The target is a bacterial mobilization protein; the chain shown may be only one domain of it.

Target sequence: MMNFNGGRAVQDRLEKLKQQKARIDRQIALAMAAERKTLKREDDRVKVLVGAAILEQVKRNQFQLDDLLGVMDGFLARDTERAAVLGEGGTGSKALLRLTGREAGQGGGR

Starting binder, an 81-residue minibinder: SMAEFFVALFRYAEENTSDPEVRRDLRRKREAFRAEARKFEEAGASERTLTVLYLLLLLFFWDSLDDGAEFDPEGFERYLQ

Co-folded model of the target and the binder:
């Protein structure tokens, strides 16, 4: 049984409870952030797998690279995204050409 | 047609989304898609080519949902009537 003998004792206990709540609130926030990160990671994996399947169609010449570039040019607005996919000249970034089997070092269609 | 289906999809999402930046991006994507679909149709694109195009559009719509687009599937079914 607790025995409170004035405003200071009550105030000290209230302050400890506030500190405990703050600690719990921080732990909840961290858990929620970790959950959001996990869900985002799962969604990104699905997008990567579907994107990889589309890139494979381009690599196998079942979908034309120029058609992919045209679609991406129409849809990407952000300069960083455009650079990453379309490259400087709009003919495909180095990464896109590698992923679709059109790297210069791969012998070309000769 | 599938092209009209996707145009309706982006339009409905735009109408249901309150964030003006997300709404503007949905409109831009819808207009870009309509232009691209026209190019493929005028070129006589094969059914396989159009299927890949529509898969790309599904990915972009999914990306819009991740960016805060609001979408009610039951409401969309009524919208299509």
């Amino acid at each position: 049984m607790m025995n409170f003998n004035g405003g200071r004792a009550v105030q000290d206990r209230l302050e400890k409870l506030k500190q405990q709540k703050a600690r719990i609130d921080r732990q909840i926030a961290l858990a929620m952030a970790a959950e959001r990160k996990t869900l985002k990671r799962e969604d990104d994996r699905v997008k990567v797998l579907v994107g990889a399947a589309i890139l494979e169609q381009v690599k196998r010449n079942q979908f034309q690279l120029d058609d992919l570039l045209g679609v991406m040019d129409g849809f990407l607005a952000r300069d960083t995204e455009r650079a990453a996919v379309l490259g400087e000249g709009g003919t495909g970034s180095k990464a896109l050409l590698r992923l679709t089997g059109r790297e210069a070092g791969q012998g070309g269609g000769r | 047609s599938m092209a009209e289906f996707f145009v309706a999809l982006f339009r409905y999402a735009e109408e249901n989304t309150s964030d003006p930046e997300v709404r503007r991006d949905l409109r831009r994507k819808r207009e870009a898609f309509r232009a691209e679909a026209r190019k493929f149709e005028e070129a006589g694109a094969s059914e396989r080519t159009l299927t890949v195009l529509y898969l790309l559009l599904l990915l972009f719509f999914w990306d819009s949902l991740d960016d805060g687009a609001e979408f009610d599937p039951e409401g969309f079914e009524r919208y299509l009537q």

Everything below about structure and binding, including which mutant came out ahead, was computed by models and should not be read as experimental findings.

The first mutant carried two mutations in the starting design, A32Y on the binder's second helix and T49I on its third. It was expected to be a weaker binder, so the starting design remained the incumbent. Neither the old nor the new version gave a placement on the target that could be trusted, so there were no contacts to explain the result. Both mutations added bulk, but the pair can't be split into separate effects.

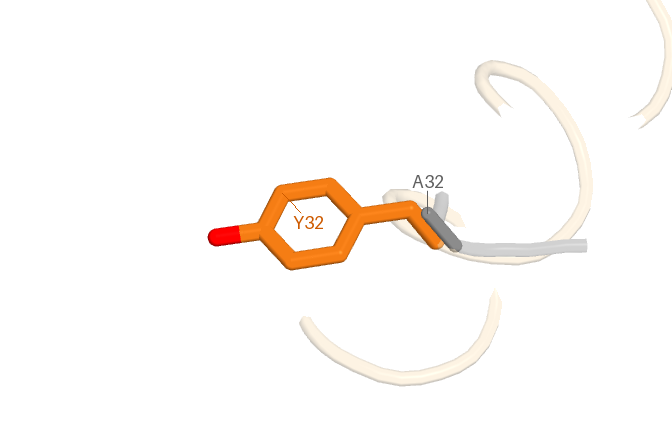
Binder mutations A32Y and T49I, seen at A32Y with the old side chain in gray and the new one in orange; target residues are blue in these close-ups, but none is near enough to be drawn here. The close-ups each come from a single predicted structure, whose polar contacts are dashed; the description keeps to bonds found in a majority of the models.

Next came R48L on the binder's third helix, again in the starting design. The predicted binding was essentially unchanged, and the incumbent was kept. This mutation swapped a long, positively charged side chain for a greasy, uncharged one. Without a dependable pose on either side, the model couldn't show what R48 or L48 did at the interface.

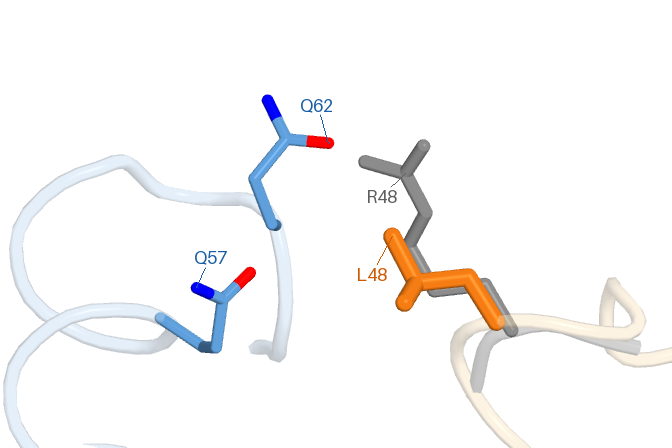
Binder mutation R48L, with target residues Q57 and Q62.

Another mutant tested R28K on the binder's second helix. The result was a predicted loss, and the starting design stayed in place. Lysine keeps arginine's positive charge but has a differently shaped, smaller charged group, so charge alone may not have been enough at this position. That is only an inference, because the contacts were still unresolved.

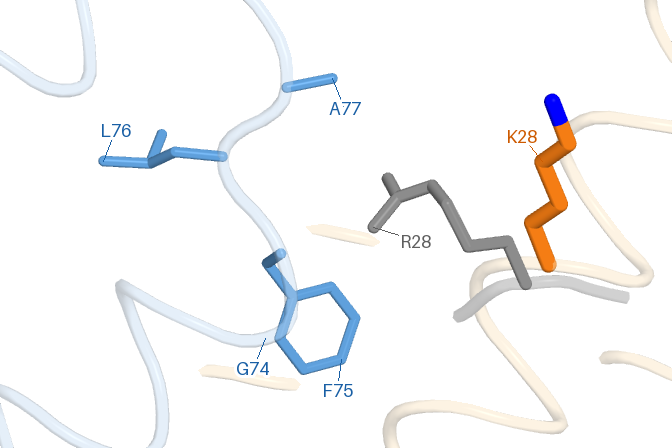
Binder mutation R28K, with target residues G74, F75, L76 and A77.

The same position was then changed to a hydrophobic residue, R28I. This mutant, too, was expected to be a weaker binder than the incumbent, which did not change. Isoleucine has neither the charge nor the hydrogen-bonding group of arginine, and losing them may have hurt. Again, no reliable contacts were available to check that idea.

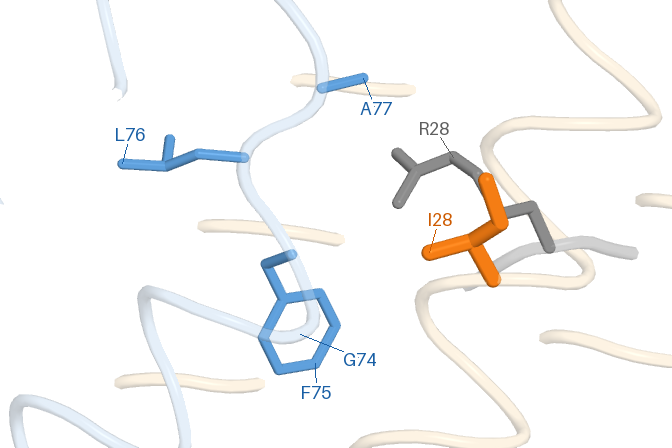
Binder mutation R28I, with target residues G74, F75, L76 and A77.

Position 48 came up again with R48H, still in the starting design. This time there was a predicted gain, and the H48 mutant became the new incumbent. It also had a pose that could be read. The binder's H48 formed a hydrogen bond to the target's Q57, a second one to the backbone of Q62, and lay against Q62, which sits in a target loop. Histidine is both polar and aromatic, which plausibly suits a patch lined by two glutamines. R48 had shown no dependable contacts to compare with these.

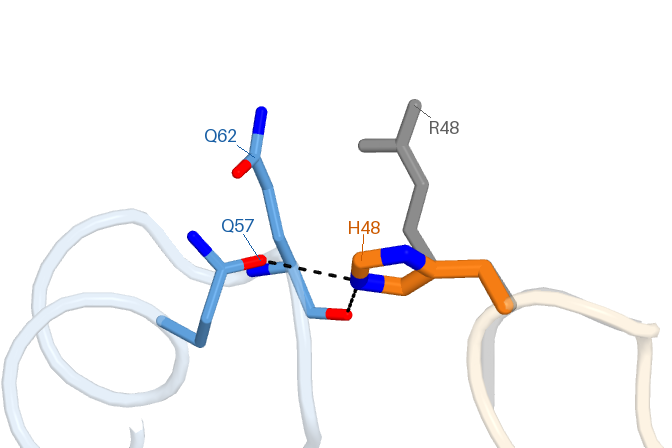
Binder mutation R48H, with target residues Q57 and Q62.

On that background, a double mutant combined F40H on the second helix with L59D on the third. The modelled interaction got much weaker, and the H48 design remained the incumbent. In it, the binder's F40 had nestled among the target's F63, D67 and V71, while L59 had covered V50 and the carbon chain of K47. Both sets of contacts disappeared along with the trusted pose. Putting polar or charged groups in place of two hydrophobic ones likely cost buried greasy contact, although this mutant alone can't say which mutation mattered more.

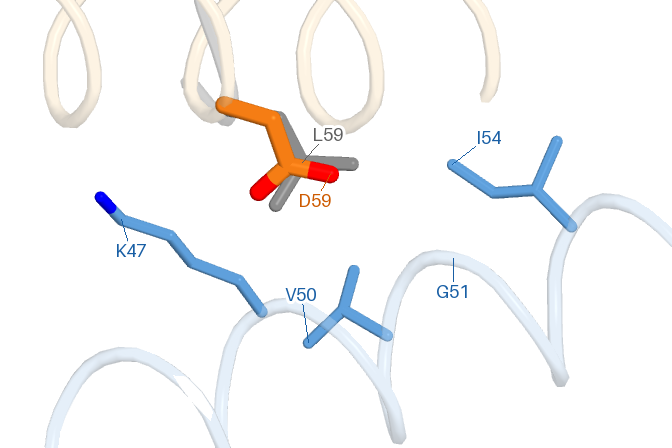
Binder mutations F40H and L59D, seen at L59D laid onto the earlier design's pose, with target residues K47, V50, G51 and I54.

The following mutant changed only position 59, as L59S. It was a large predicted loss, so the incumbent held. The small, polar serine had no dependable contacts where leucine had met K47 and V50. This showed that losing L59 was enough to do serious damage by itself, presumably because serine offers too little hydrophobic surface. The effect of F40H remained unresolved.

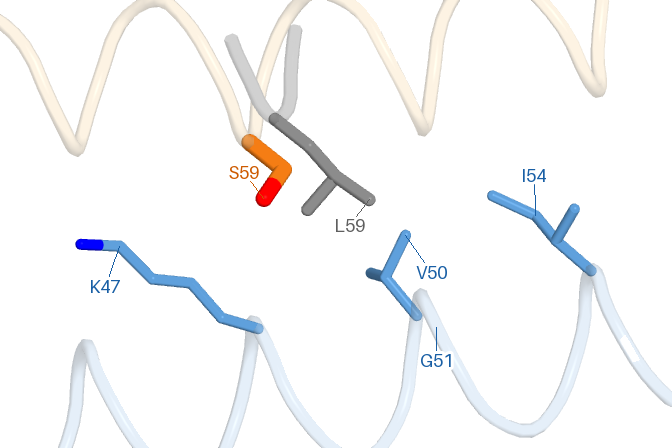
Binder mutation L59S, with target residues K47, V50, G51 and I54.

A single-atom-scale trim followed on the second helix: A32G, which removes just a methyl group. The mutant was nevertheless expected to be a far weaker binder, and it was not carried forward. The binder's A32 had rested against the target's G74 and F75, and no reliable contact was left for G32. Glycine makes a helix more flexible as well as removing that small contact, so either could have contributed.

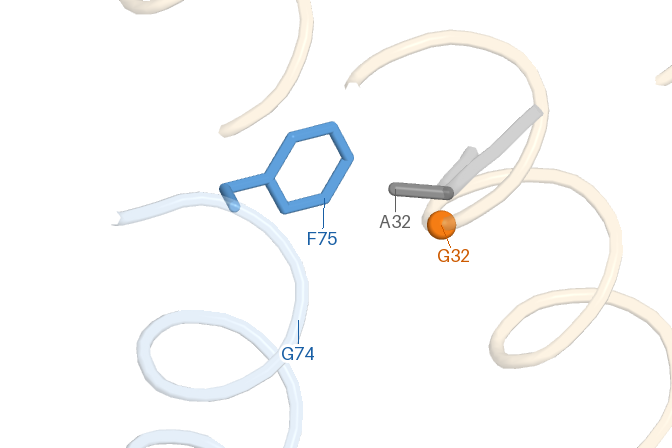
Binder mutation A32G, with target residues G74 and F75.

H48T then tested whether a smaller polar residue could replace the incumbent's histidine. This gave a predicted loss, and H48 was retained. The hydrogen bonds to the target's Q57 and the backbone of Q62 were no longer supported by a trustworthy pose, nor was the contact with Q62. Threonine can form hydrogen bonds too, but it is shorter and has no ring, so it may have been too small to do the same job.

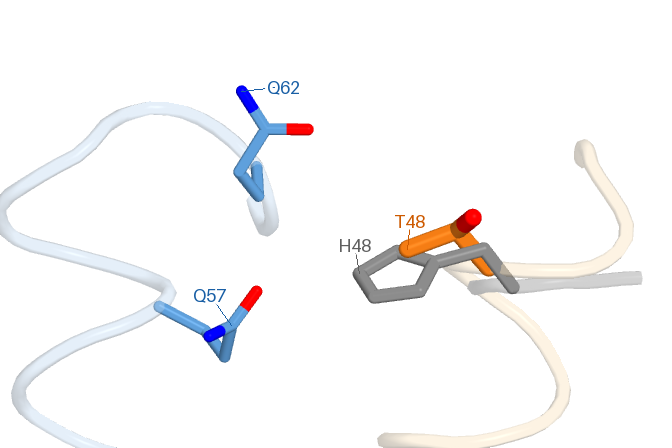
Binder mutation H48T, with target residues Q57 and Q62.

Two third-helix mutations came together in the next mutant, L57F and D66E. Its predicted binding was about level with the incumbent's, which therefore stayed. F57 sat against the target's F75, just as L57 had. E66 kept the salt bridge to K47 and added one to K40, but it also remained near the like-charged D43 and D44. The extra attraction brought no visible net benefit, and the two mutations were not separated.

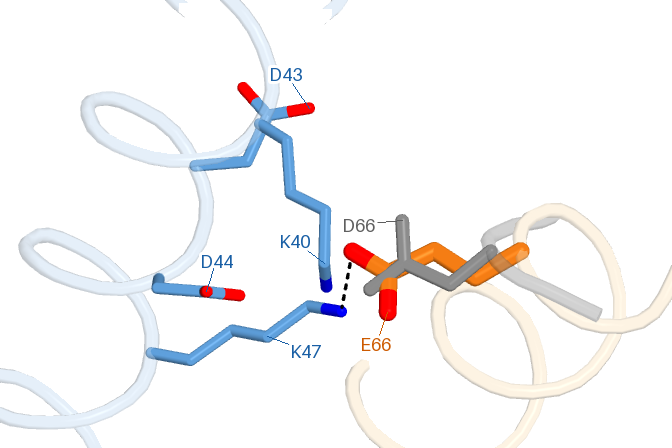
Binder mutations L57F and D66E, seen at D66E, with target residues K40, D43, D44 and K47.

Position 28 returned with R28E, a full reversal of charge. The modelled interaction became far weaker, leaving the incumbent untouched. By now the pose showed what arginine had been doing: its side chain made a hydrogen bond to the backbone of the target's F75. No dependable contact remained for E28. Arginine is a hydrogen-bond donor, while a charged glutamate is an acceptor, which fits the loss.

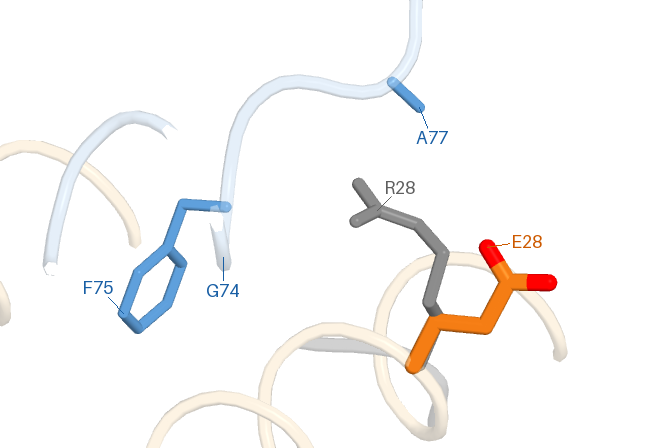
Binder mutation R28E, with target residues G74, F75 and A77.

The next mutant paired T49A with V52I, both on the third helix. A predicted gain followed, and both mutations were carried into the new incumbent. A49 still touched the target's F63, as T49 had. I52 kept the contacts V52 had made with I54 and F63 and also reached Q57. Elsewhere, the binder's W62 gained contact with D43. The slightly larger side chain at 52 may have filled space better, but the pair was never split, so the credit is shared.

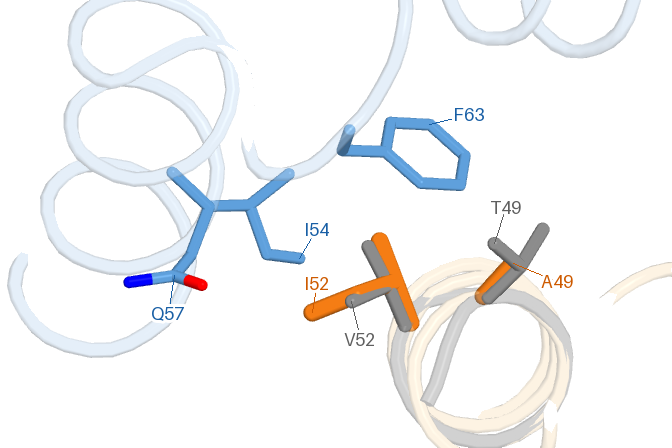
Binder mutations T49A and V52I, with target residues I54, Q57 and F63.

K29S on the second helix and L56I on the third were then made together. The pair was expected to bind far less well, and the incumbent survived. The binder's K29 had lain along the target's F75, and L56 had filled a greasy pocket formed by I54, F63, L68 and V71. Neither replacement had a reliable pose. Serine is much shorter than lysine, and isoleucine branches differently from leucine, so either could have disturbed the fit.

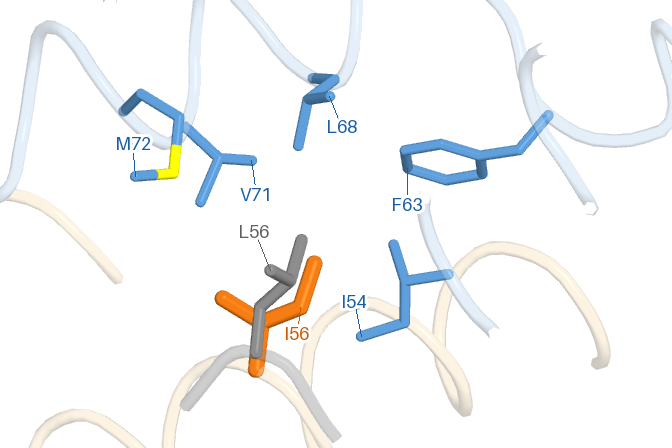
Binder mutations K29S and L56I, seen at L56I laid onto the earlier design's pose, with target residues I54, F63, L68, V71 and M72.

Position 57 was revisited by itself as L57A. The outcome was a large predicted gain, and A57 joined the incumbent. The listed contacts don't account for its size. A57 only grazed the target's F75, where L57 had pressed against it, and the binder's A32 also lost its contact with F75. In return, L53 gained one with V71. At most, the contacts suggest that bulk at 57 was not essential.

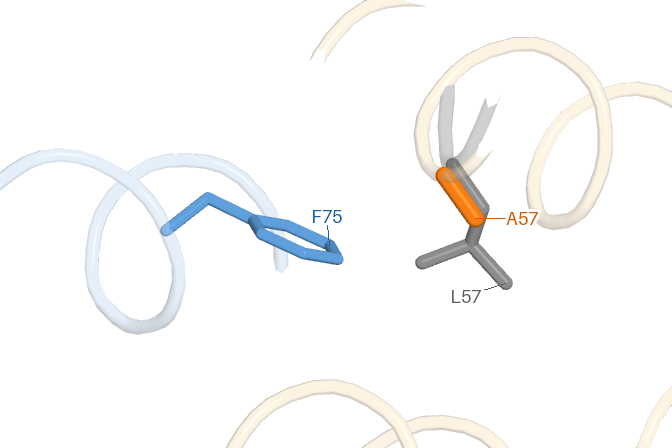
Binder mutation L57A, with target residue F75.

Then came F10W on the first helix together with D67E on the third. No clear difference in predicted binding emerged, and the incumbent stayed as it was. W10 made fuller contact with the target's F75 than F10, which had only brushed it. E67 preserved the salt bridge that D67 made with R78, as expected for another negatively charged residue. More aromatic contact at the edge of the interface did not translate into a visible advantage for the pair.

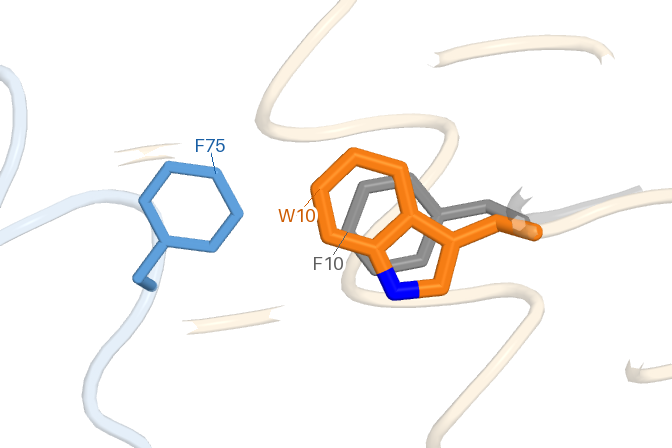
Binder mutations F10W and D67E, seen at F10W, with target residue F75.

The next mutant joined R28E, now on the improved background, with W62F. It showed a large predicted loss, so neither mutation was kept. In the incumbent, R28 hydrogen-bonded to the backbone of the target's G74 and F75 and lay against A77, while W62 covered D43, V46 and K47. The binder shifted to another pose, and neither new residue held a steady contact. R28E had already been harmful alone on an earlier background; what W62F added can't be isolated.

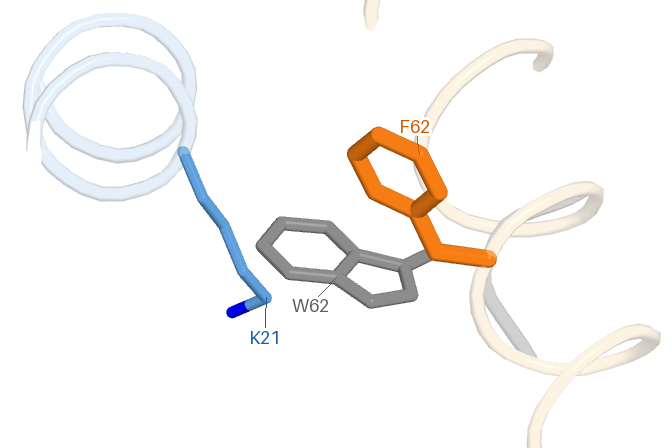
Binder mutations R28E and W62F, seen at W62F with the old binder laid onto the new pose, and target residue K21.

F10T and E36K were combined next, on helices one and two. This mutant was expected to be a much weaker binder, and the incumbent carried on. F10 had made only marginal contact with the target's F75, while the carbon chain of E36 had lain against V71. No trustworthy contacts remained at either position. One mutation removed an aromatic ring and the other reversed a charge, but the data don't show which was responsible.

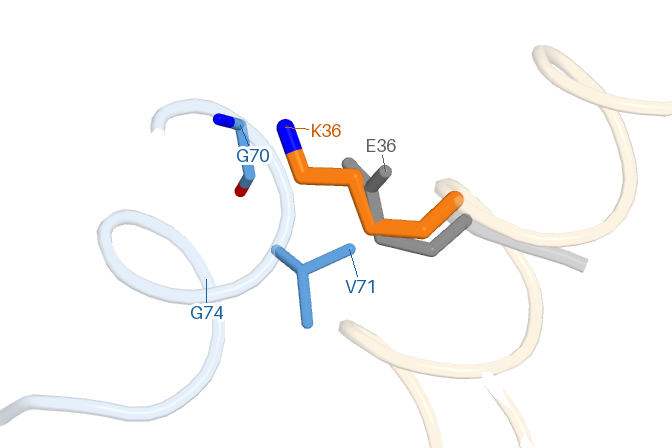
Binder mutations F10T and E36K, seen at E36K laid onto the earlier design's pose, with target residues G70, V71 and G74.

L55K put a positive charge on the third helix. The modelled interaction got weaker, and L55 was kept. Both L55 and K55 made only slight contact with the target's I54, so the direct contact explains little. Around it, the binder's D66 gained a salt bridge to K40, but W62 lost its contact with D43. A charged side chain beside a greasy isoleucine may simply have been a poorer match.

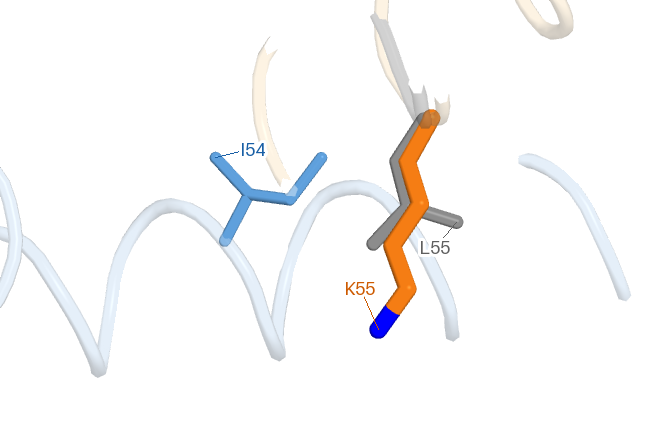
Binder mutation L55K with the old binder laid onto the new pose, and target residue I54.

The remaining mutant carried K29W on the second helix and L53I on the third. It was a large predicted loss, and the incumbent was left unchanged. W29 still covered the target's F75 and even added a hydrogen bond to its backbone. The binder's D25 gained a salt bridge to R78, and R28 gained hydrogen bonds to the backbone of D73 and L76. Against that, residue 53 moved from V71 to F63, F40 lost F63, and D66 lost its salt bridge to K47. New polar contacts evidently didn't make up for the rearrangement, though the two mutations can't be judged separately.

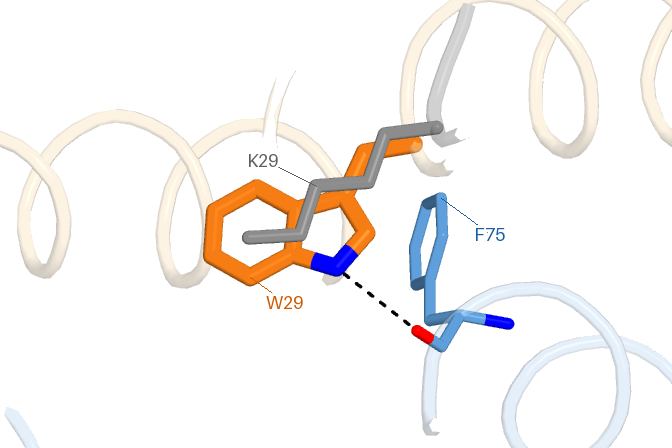
Binder mutations K29W and L53I, seen at K29W, with target residue F75.

The overall best was therefore the incumbent carrying R48H, T49A, V52I and L57A. It was expected to be a far stronger binder than the starting design, and its modelled interface was confident.

Final binder: SMAEFFVALFRYAEENTSDPEVRRDLRRKREAFRAEARKFEEAGASEHALTILYLLALLFFWDSLDDGAEFDPEGFERYLQ

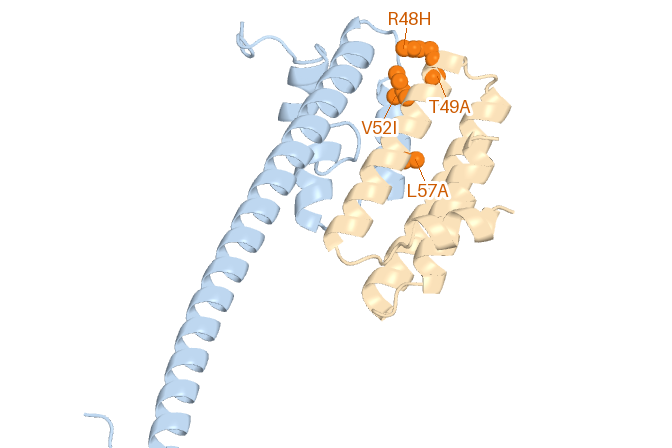
The whole final complex, with the target in pale blue, the binder in pale orange and the side chains that differ from the start as orange spheres.

Taken together, the predictions favored a binder that lays a hydrophobic face on its second and third helices against this target, with polar contacts around it. On the third helix, leucine at 59 had the clearest support, over K47 and V50: serine alone was very costly. I52, L53 and L56 covered the greasy stretch around I54, F63, L68 and V71, but the mutations there were all made in pairs, so their individual weight is uncertain. The same caution applies to F40 and W62. F33 and F60 also met F75 in the final model, though neither was ever varied.

Position 28 wanted arginine: lysine, isoleucine and glutamate all did worse, and the model showed its side chain bonding to the target's backbone near G74 and F75. Position 48 favored histidine beside Q57 and Q62, over arginine, leucine and threonine. Small residues suited two places. Alanine at 32 beat glycine, while tyrosine failed only as part of a pair, and alanine at 57 beat leucine by a wide margin for reasons the contacts leave open. Negative charge at 66 and 67 matched K47 and R78, and glutamate in place of aspartate kept those salt bridges without a visible gain.

The main things to avoid were a polar replacement at 59, a lysine at 55, and any loss of the arginine at 28. It was also unwise to count contacts: one mutant gained several polar ones and still looked much worse, while the largest single predicted improvement came with less contact at the mutated residue.